Interviewer: The target is a plasmid stabilization protein from the FCB group: MAKQEKTAYEVKLTANALQNIDEITGYIAFVNHQFLNAAKVGDAIFAAIERIGNTPFAYKECPEMPTKSKMYRQAVCSSWLIIYKISGMKIIVLGIIHKSRKPSKIRSLKKQDK

The starting antibody Fv is: VH: QVQLQESGPGLVKPSETLSLTCTVSGGSISSSDYHWGWIRQPPGKGLEWIGSIYYDGVTAYNPSLKSRVTISVDTSKNQFSLKMNSMTAADTAVYYCARGDLSLRGRPPGSWFGPFDYWGQGTLVTVSS VL: QSALTQPPSVSGAPGQRVAISCTGSSAKGDYLREVHWYQQLPRTAPKLLIYGNNKRPSGVPDRFSGSQSGTSASLVITGLQPEDEADYFCQSGQGPWRDLVFGTGTKVTVL

The predicted pose of the binder on its target:
């Protein structure tokens, strides 16, 4: 397997993104009593966030938040979208949201960039 | 009343494996309401979380220690255990076991971790030849 | 791995107010999960003092209070007593998942 040179992007999670991860995994573990599934889902989201930090421009622009620089991006992880912003050498994870959520809910994640 | 007690050797030679057991009494380890943690404190220094385990065997580890740490649970003995490989002098510390109480989270089904509401008395582990 | 930042020490005379800050690492992001506080008297195990940012367990005096602003937290002791001389640690998390981190610890000295 070819090595990939690591770039120096700093990944930062917003308070909303932290809450989304906790709510997703916590529901599976503590409401559905499926700790192993919850661990797998959490590991997958974490691994996807790490991949975003390594190659942030490899994922498509978030169609709900178009910009000239295509700074708002989305990555698919199972049933979820990871919505993030590229700001120089910083990657700001705005939220993790179910793929079926309304476009207006995805657009509202812009407000988490503070 | 729930009580936790650490047991294991107080002296470990460099490069050897530390093995500690925490015995839980006055309550059951088999519950989705808790996580069971190991925390250490070098003399005169702060607290460092090593890892936690849930009754079904799922673990979470401190990333800086994960490569040499294994936590396990034995529900039939109401115990959970720590193994830490490749011990060095820097690992000399008081080792605590503790119960994390998920019912004390402010927003269930929130974080995987609750506050540690019961602690063992701690056991000093010295790493020396 | 990073610890949450606390001042190494604070001091006050009996009856005074002291405050202890707890701040996350900017490298993981600024925001904290729920913050818990522990009191450690000399040569004893830590004891849960505040949980869920601002709640007191049964038996903890109301002169101990906590708050959290999203990026930092504070433990306040009013009416400082000699028995409050101890080390104090916050606990929270900043990472994307399964992150549990203690603060660096603050020694409270009663003058």

Designer: All the structures and outcomes here are computed predictions, with no binding measurements behind them.

Interviewer: Numbering each chain sequentially, say what VL G29S does to the interaction with the target.

Designer: It is predicted to tighten it greatly. The glycine in CDR-L1 has no steady contact, whereas serine hydrogen-bonds to the backbone of target L13. Neighboring VL K28 gains a backbone-to-backbone bond with L13 too, though VL W97 loses contact with target I21. The small hydroxyl side chain seems to fasten the loop along this target strand. This variant becomes the current lead.

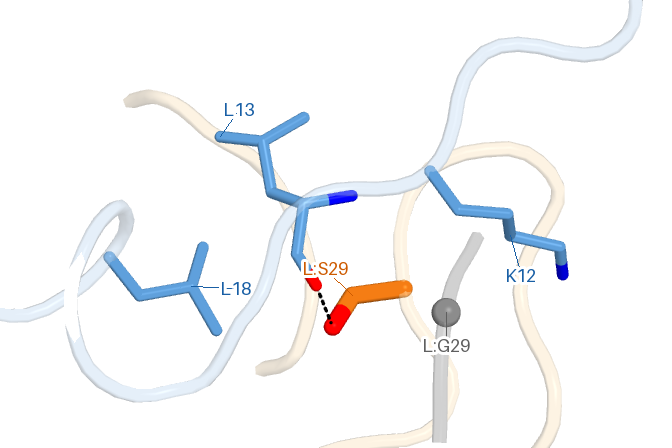
VL G29S near target K12, L13 and L18, with the old side chain gray, the new one orange and target residues blue. In every panel, a dashed line is a polar contact in that particular model; the text follows the consensus of the predictions, so the two can differ.

Interviewer: Where does VL R98A stand relative to the current lead?

Designer: Far behind in predicted binding. This CDR-L3 arginine only grazes target A39 and D43 in the lead, although it forms a salt bridge with D43 in the starting design. With alanine, the binder has no reliable placement. The positive charge may matter more than those light contacts suggest, and R98 stays.

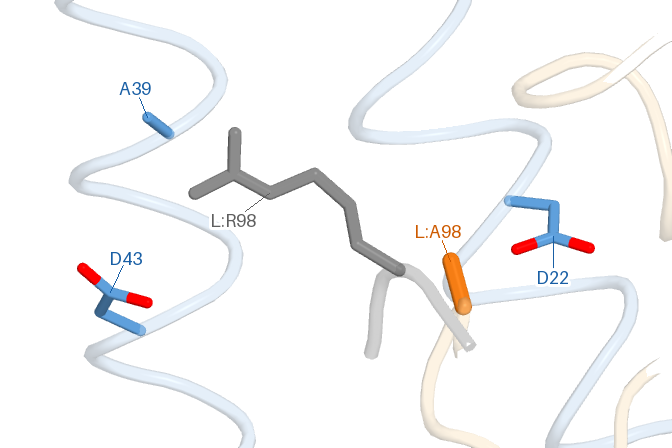
VL R98A near target D22, A39 and D43, with the variant overlaid on the earlier design's pose.

Interviewer: What's the likely effect of VH D56M with VL S26E and R33I?

Designer: Likely a large loss in binding. In CDR-H2, methionine rests against target F35 as the aspartate does. In CDR-L1, E26 loses the backbone hydrogen bond that S26 makes to target K12, and I33 touches target Q19 in place of arginine's salt bridge with target D22. Either lost bond could contribute, but the swaps arrive together and none is kept.

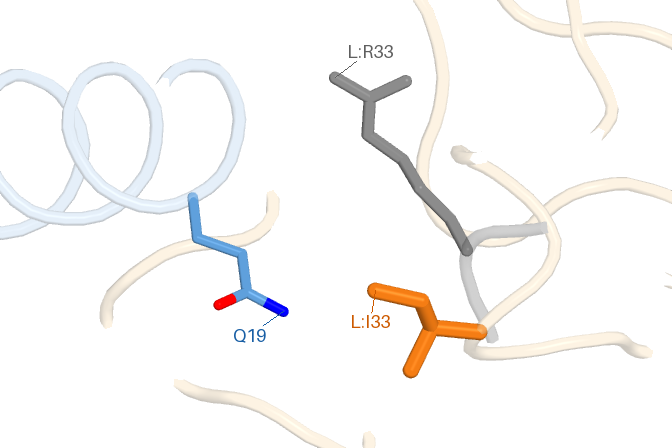
VL R33I near target Q19, with the old binder overlaid on the new pose.

Interviewer: Tighter or looser after VH V58Y and L102W with VL P96W?

Designer: Much looser, by prediction. VH Y58 shifts from target F35 to L36 and A39, VH W102 adds target F35 to its F30 contact, and VL W96 keeps target F46 but loses L13. Elsewhere, VH P109, VH W112 and VL W97 lose target V31, F35 and T25, respectively. The added bulk may unsettle the existing fit. The lead is unchanged.

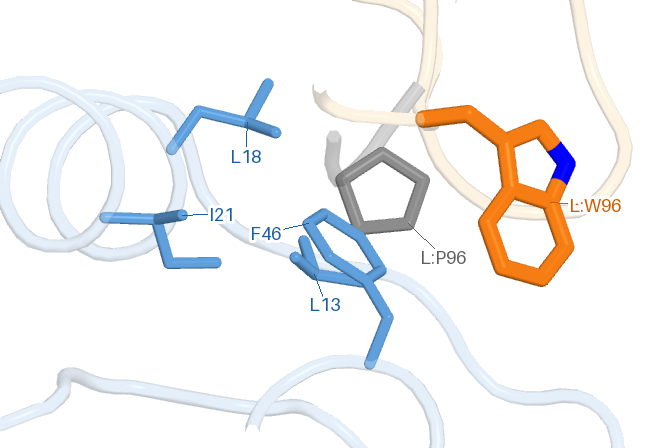
VL P96W near target L13, L18, I21 and F46.

Interviewer: Say what VL R33V alone does to the interaction.

Designer: It loosens it sharply in the model. Arginine lies against target D22 and pairs with its charge. Valine is short and neutral, and the variant finds no dependable pose. That suggests the salt bridge is an anchor, consistent with the earlier variant carrying isoleucine here. R33 stays.

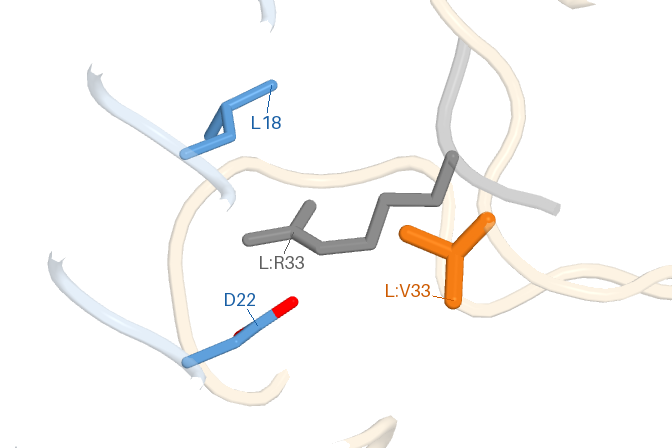
VL R33V near target L18 and D22.

Interviewer: How do VH S32T and D56G with VL P96D compare with the current lead?

Designer: They come out ahead in predicted binding. In CDR-H1, T32 reaches target H33 and F35, where serine has no steady contact, while VH G56 gives up F35. VL D96 loses proline's contacts with target L13 and F46 and sits near the like charge of target D43, normally a drawback. VL W97 gains a hydrogen bond to the target G42 backbone but loses T25, and VH P109 loses target V31. No single swap can take the credit, and all three enter the current lead.

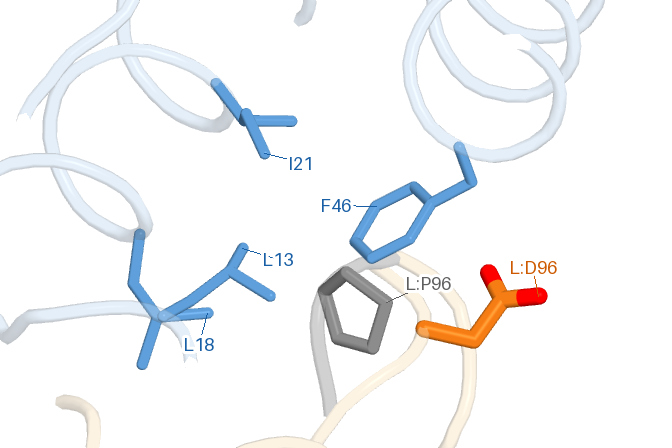
VL P96D near target L13, L18, I21 and F46.

Interviewer: What's the likely effect of VL D96N?

Designer: Likely a loss in binding. Asparagine removes the like charge near target D43 and brushes target F46, and VL W97 regains target T25. Those changes look helpful, so the contacts don't explain the result. D96 stays.

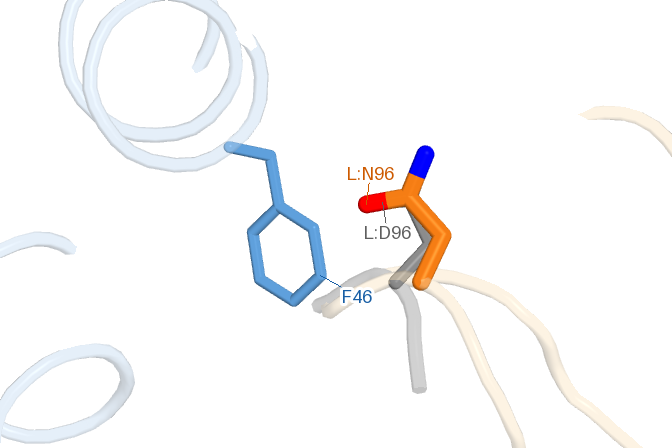
VL D96N near target F46.

Interviewer: Tighter or looser after VL S29F?

Designer: Looser, in the prediction. Phenylalanine meets target L13, L18 and F46, but its side chain cannot make serine's hydrogen bond to the L13 backbone. VL R33 trades packing against target D22 for L18, VL Y31 loses target T14, and VL W97 picks up target T25. The extra hydrophobic contact apparently doesn't repay the lost bond, so serine remains.

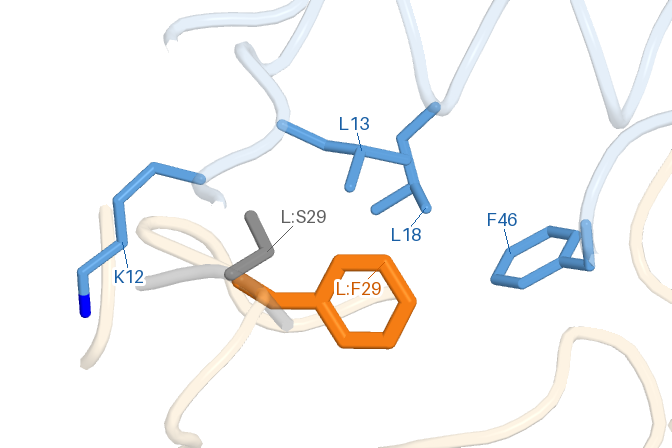
VL S29F near target K12, L13, L18 and F46.

Interviewer: Say what VL S29Q does to the interaction.

Designer: It is expected to loosen it a great deal. Glutamine only skims target L13 and L18, without serine's hydrogen bond, and VL S26 loses its bond to target K12, though VL W97 gains target T25. With glycine, phenylalanine and glutamine all trailing serine, the position seems to need a polar group on a short side chain. S29 stays.

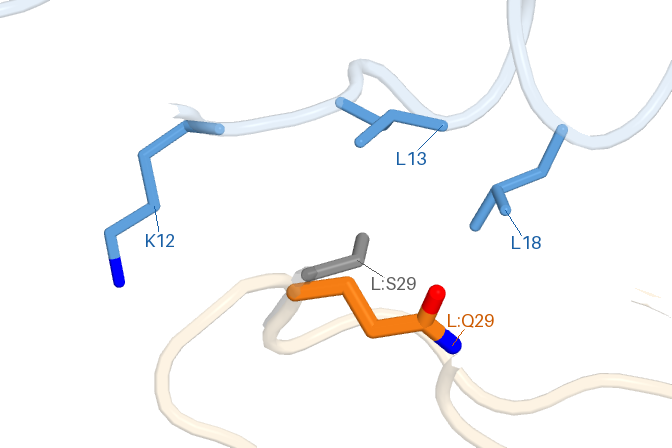
VL S29Q near target K12, L13 and L18.

Interviewer: Where do VH Y55I and S111A with VL A27S stand against the current lead?

Designer: Behind it in modelled binding. In CDR-H2, isoleucine loses tyrosine's contact with target F35. VH T32 and W112 lose F35 too, and VL W97 loses its bond to target G42. Before and after, VH 111 only grazes target D22 and F30, and VL 27 target V11 and K12. Thinner packing around F35 is a plausible cause, and the lead stands.

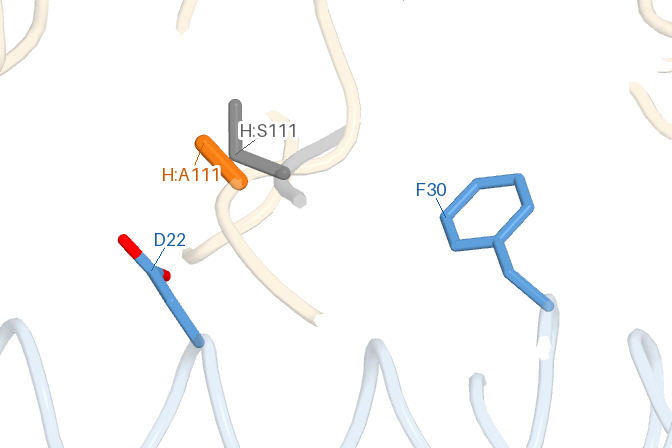
VH S111A near target D22 and F30.

Interviewer: What's the likely effect of VH Y55H and F113N with VL Y31K?

Designer: Likely no real change in binding. VH H55 keeps a ring against target F35, and neither residue at VH 113 has a steady contact. VL K31 retains target A15 but loses T14. VH V58 gains target A39 while VH Y54 loses F35. These shifts may offset one another, and the swaps are not carried forward.

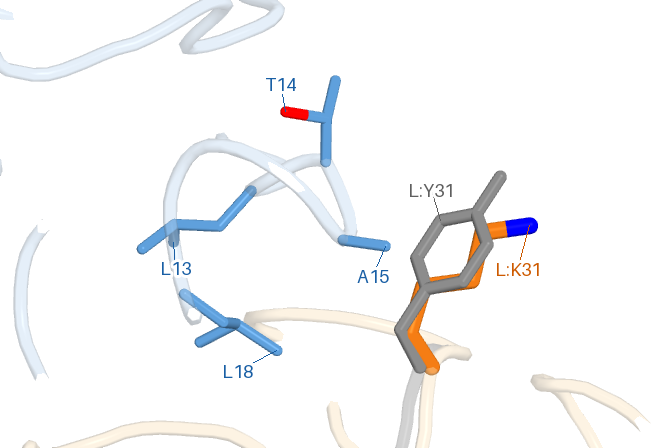
VL Y31K near target L13, T14, A15 and L18.

Interviewer: Tighter or looser after VH R105K and S111T with VL D30E?

Designer: Tighter, as modelled. In CDR-H3, T111 settles against target D22, which serine only grazes, and neither residue at 105 has a steady contact. VL E30 loses aspartate's salt bridge with target K12, while the backbone hydrogen bond to K12 passes from VL S26 to A27. VH L102 adds target F35. Threonine's extra methyl may improve the fit, though it isn't tested alone. All three swaps join the current lead.

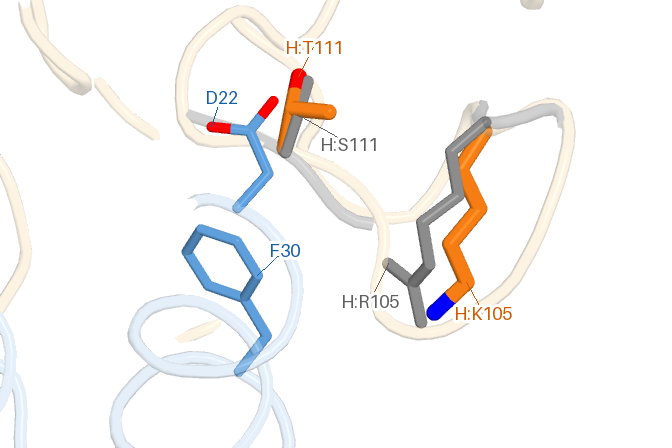
VH S111T and R105K near target D22 and F30.

Interviewer: Say what VH R107Q and T111S with VL D96V do to the interaction.

Designer: They are predicted to loosen it considerably. VH Q107 loses arginine's hydrogen bond to target Q19, and VH S111 returns to grazing target D22 and F30. VL V96 removes the like charge near target D43 but just brushes F46. VL W97 loses its bond to target G42, and VH P109 loses target Y27. New contacts from VH K105 to target F30 and VH W112 to target A39 apparently don't compensate. The cost can't be pinned on one swap, and none is kept.

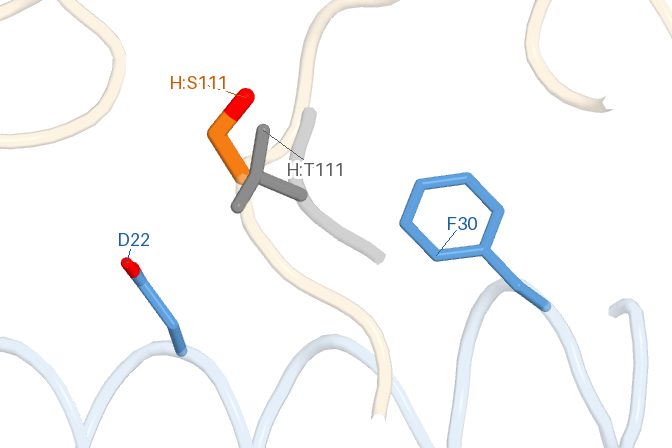
VH T111S near target D22 and F30.

Interviewer: Where does VL K28Y stand relative to the current lead?

Designer: About level in predicted binding. Tyrosine keeps lysine's packing and backbone bond with target L13, adding contact with target F46 and a hydrogen bond to target E50. VL S26 regains target K12, VH W112's bond with target T25 moves to that residue's backbone, and VL R33 loses packing against target D22. The backbone pairing may be what counts here, since either residue supplies it. K28 stays.

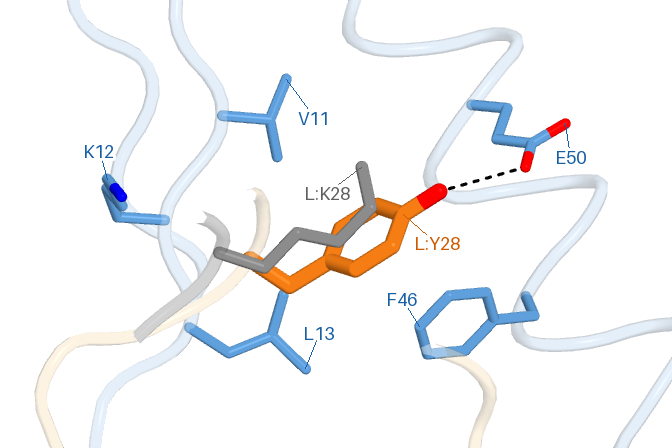
VL K28Y near target V11, K12, L13, F46 and E50.

Interviewer: What's the likely effect of VH L102F and T111S with VL Y31K?

Designer: Likely a large loss in binding. In CDR-H3, F102 keeps target F30 but loses F35, and S111 only skims target D22 and F30. VL K31 again keeps target A15 without T14. VL R33 loses packing against D22, while VH W112 gains target A39. Y31K also appears in a level variant, which casts some suspicion on the VH swaps without isolating either. The lead is unchanged.

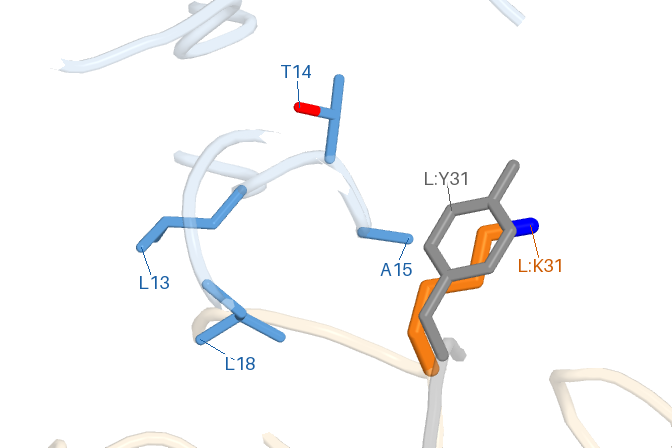
VL Y31K near target L13, T14, A15 and L18.

Interviewer: Which design is best overall?

Designer: The one carrying VH S32T, D56G, R105K and S111T with VL G29S, D30E and P96D. It is predicted to bind far better than the start, with a confidently modelled interface: VH: QVQLQESGPGLVKPSETLSLTCTVSGGSISSTDYHWGWIRQPPGKGLEWIGSIYYGGVTAYNPSLKSRVTISVDTSKNQFSLKMNSMTAADTAVYYCARGDLSLKGRPPGTWFGPFDYWGQGTLVTVSS VL: QSALTQPPSVSGAPGQRVAISCTGSSAKSEYLREVHWYQQLPRTAPKLLIYGNNKRPSGVPDRFSGSQSGTSASLVITGLQPEDEADYFCQSGQGDWRDLVFGTGTKVTVL

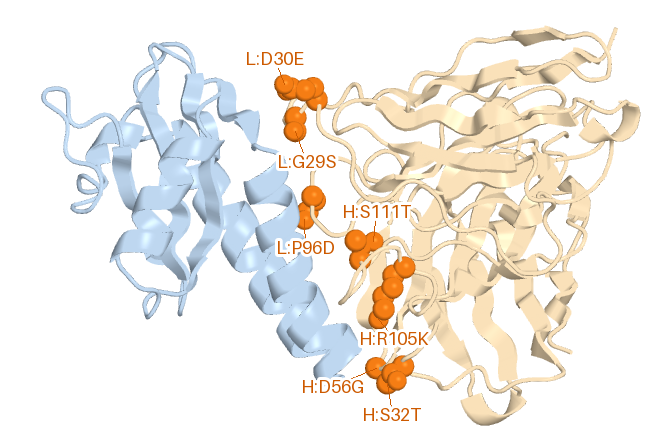
The final complex, with the target pale blue, the binder pale orange and side chains that differ from the start as orange spheres.

Interviewer: What does this target want from a binder?

Designer: The predictions favor CDR-L1 hydrogen-bonded along target K12 and L13, with a small serine at VL 29, and arginines at VL 33 and 98 facing target D22 and D43. They also favor aspartate over asparagine at VL 96, despite the nearby like charge.

The best model covers target F35 with VH T32, Y54, Y55, V58, L102 and W112, and the last two also meet target F30. VH T111 rests on target D22, VH R107 bonds to target Q19, and VL W97 to target G42 and D43, though their individual worth is untested.

The predictions argue against short hydrophobic replacements for the two VL arginines, larger side chains at VL 29, and combinations that strip packing from target F35 or D22. Extra contacts alone do not reliably improve modelled binding.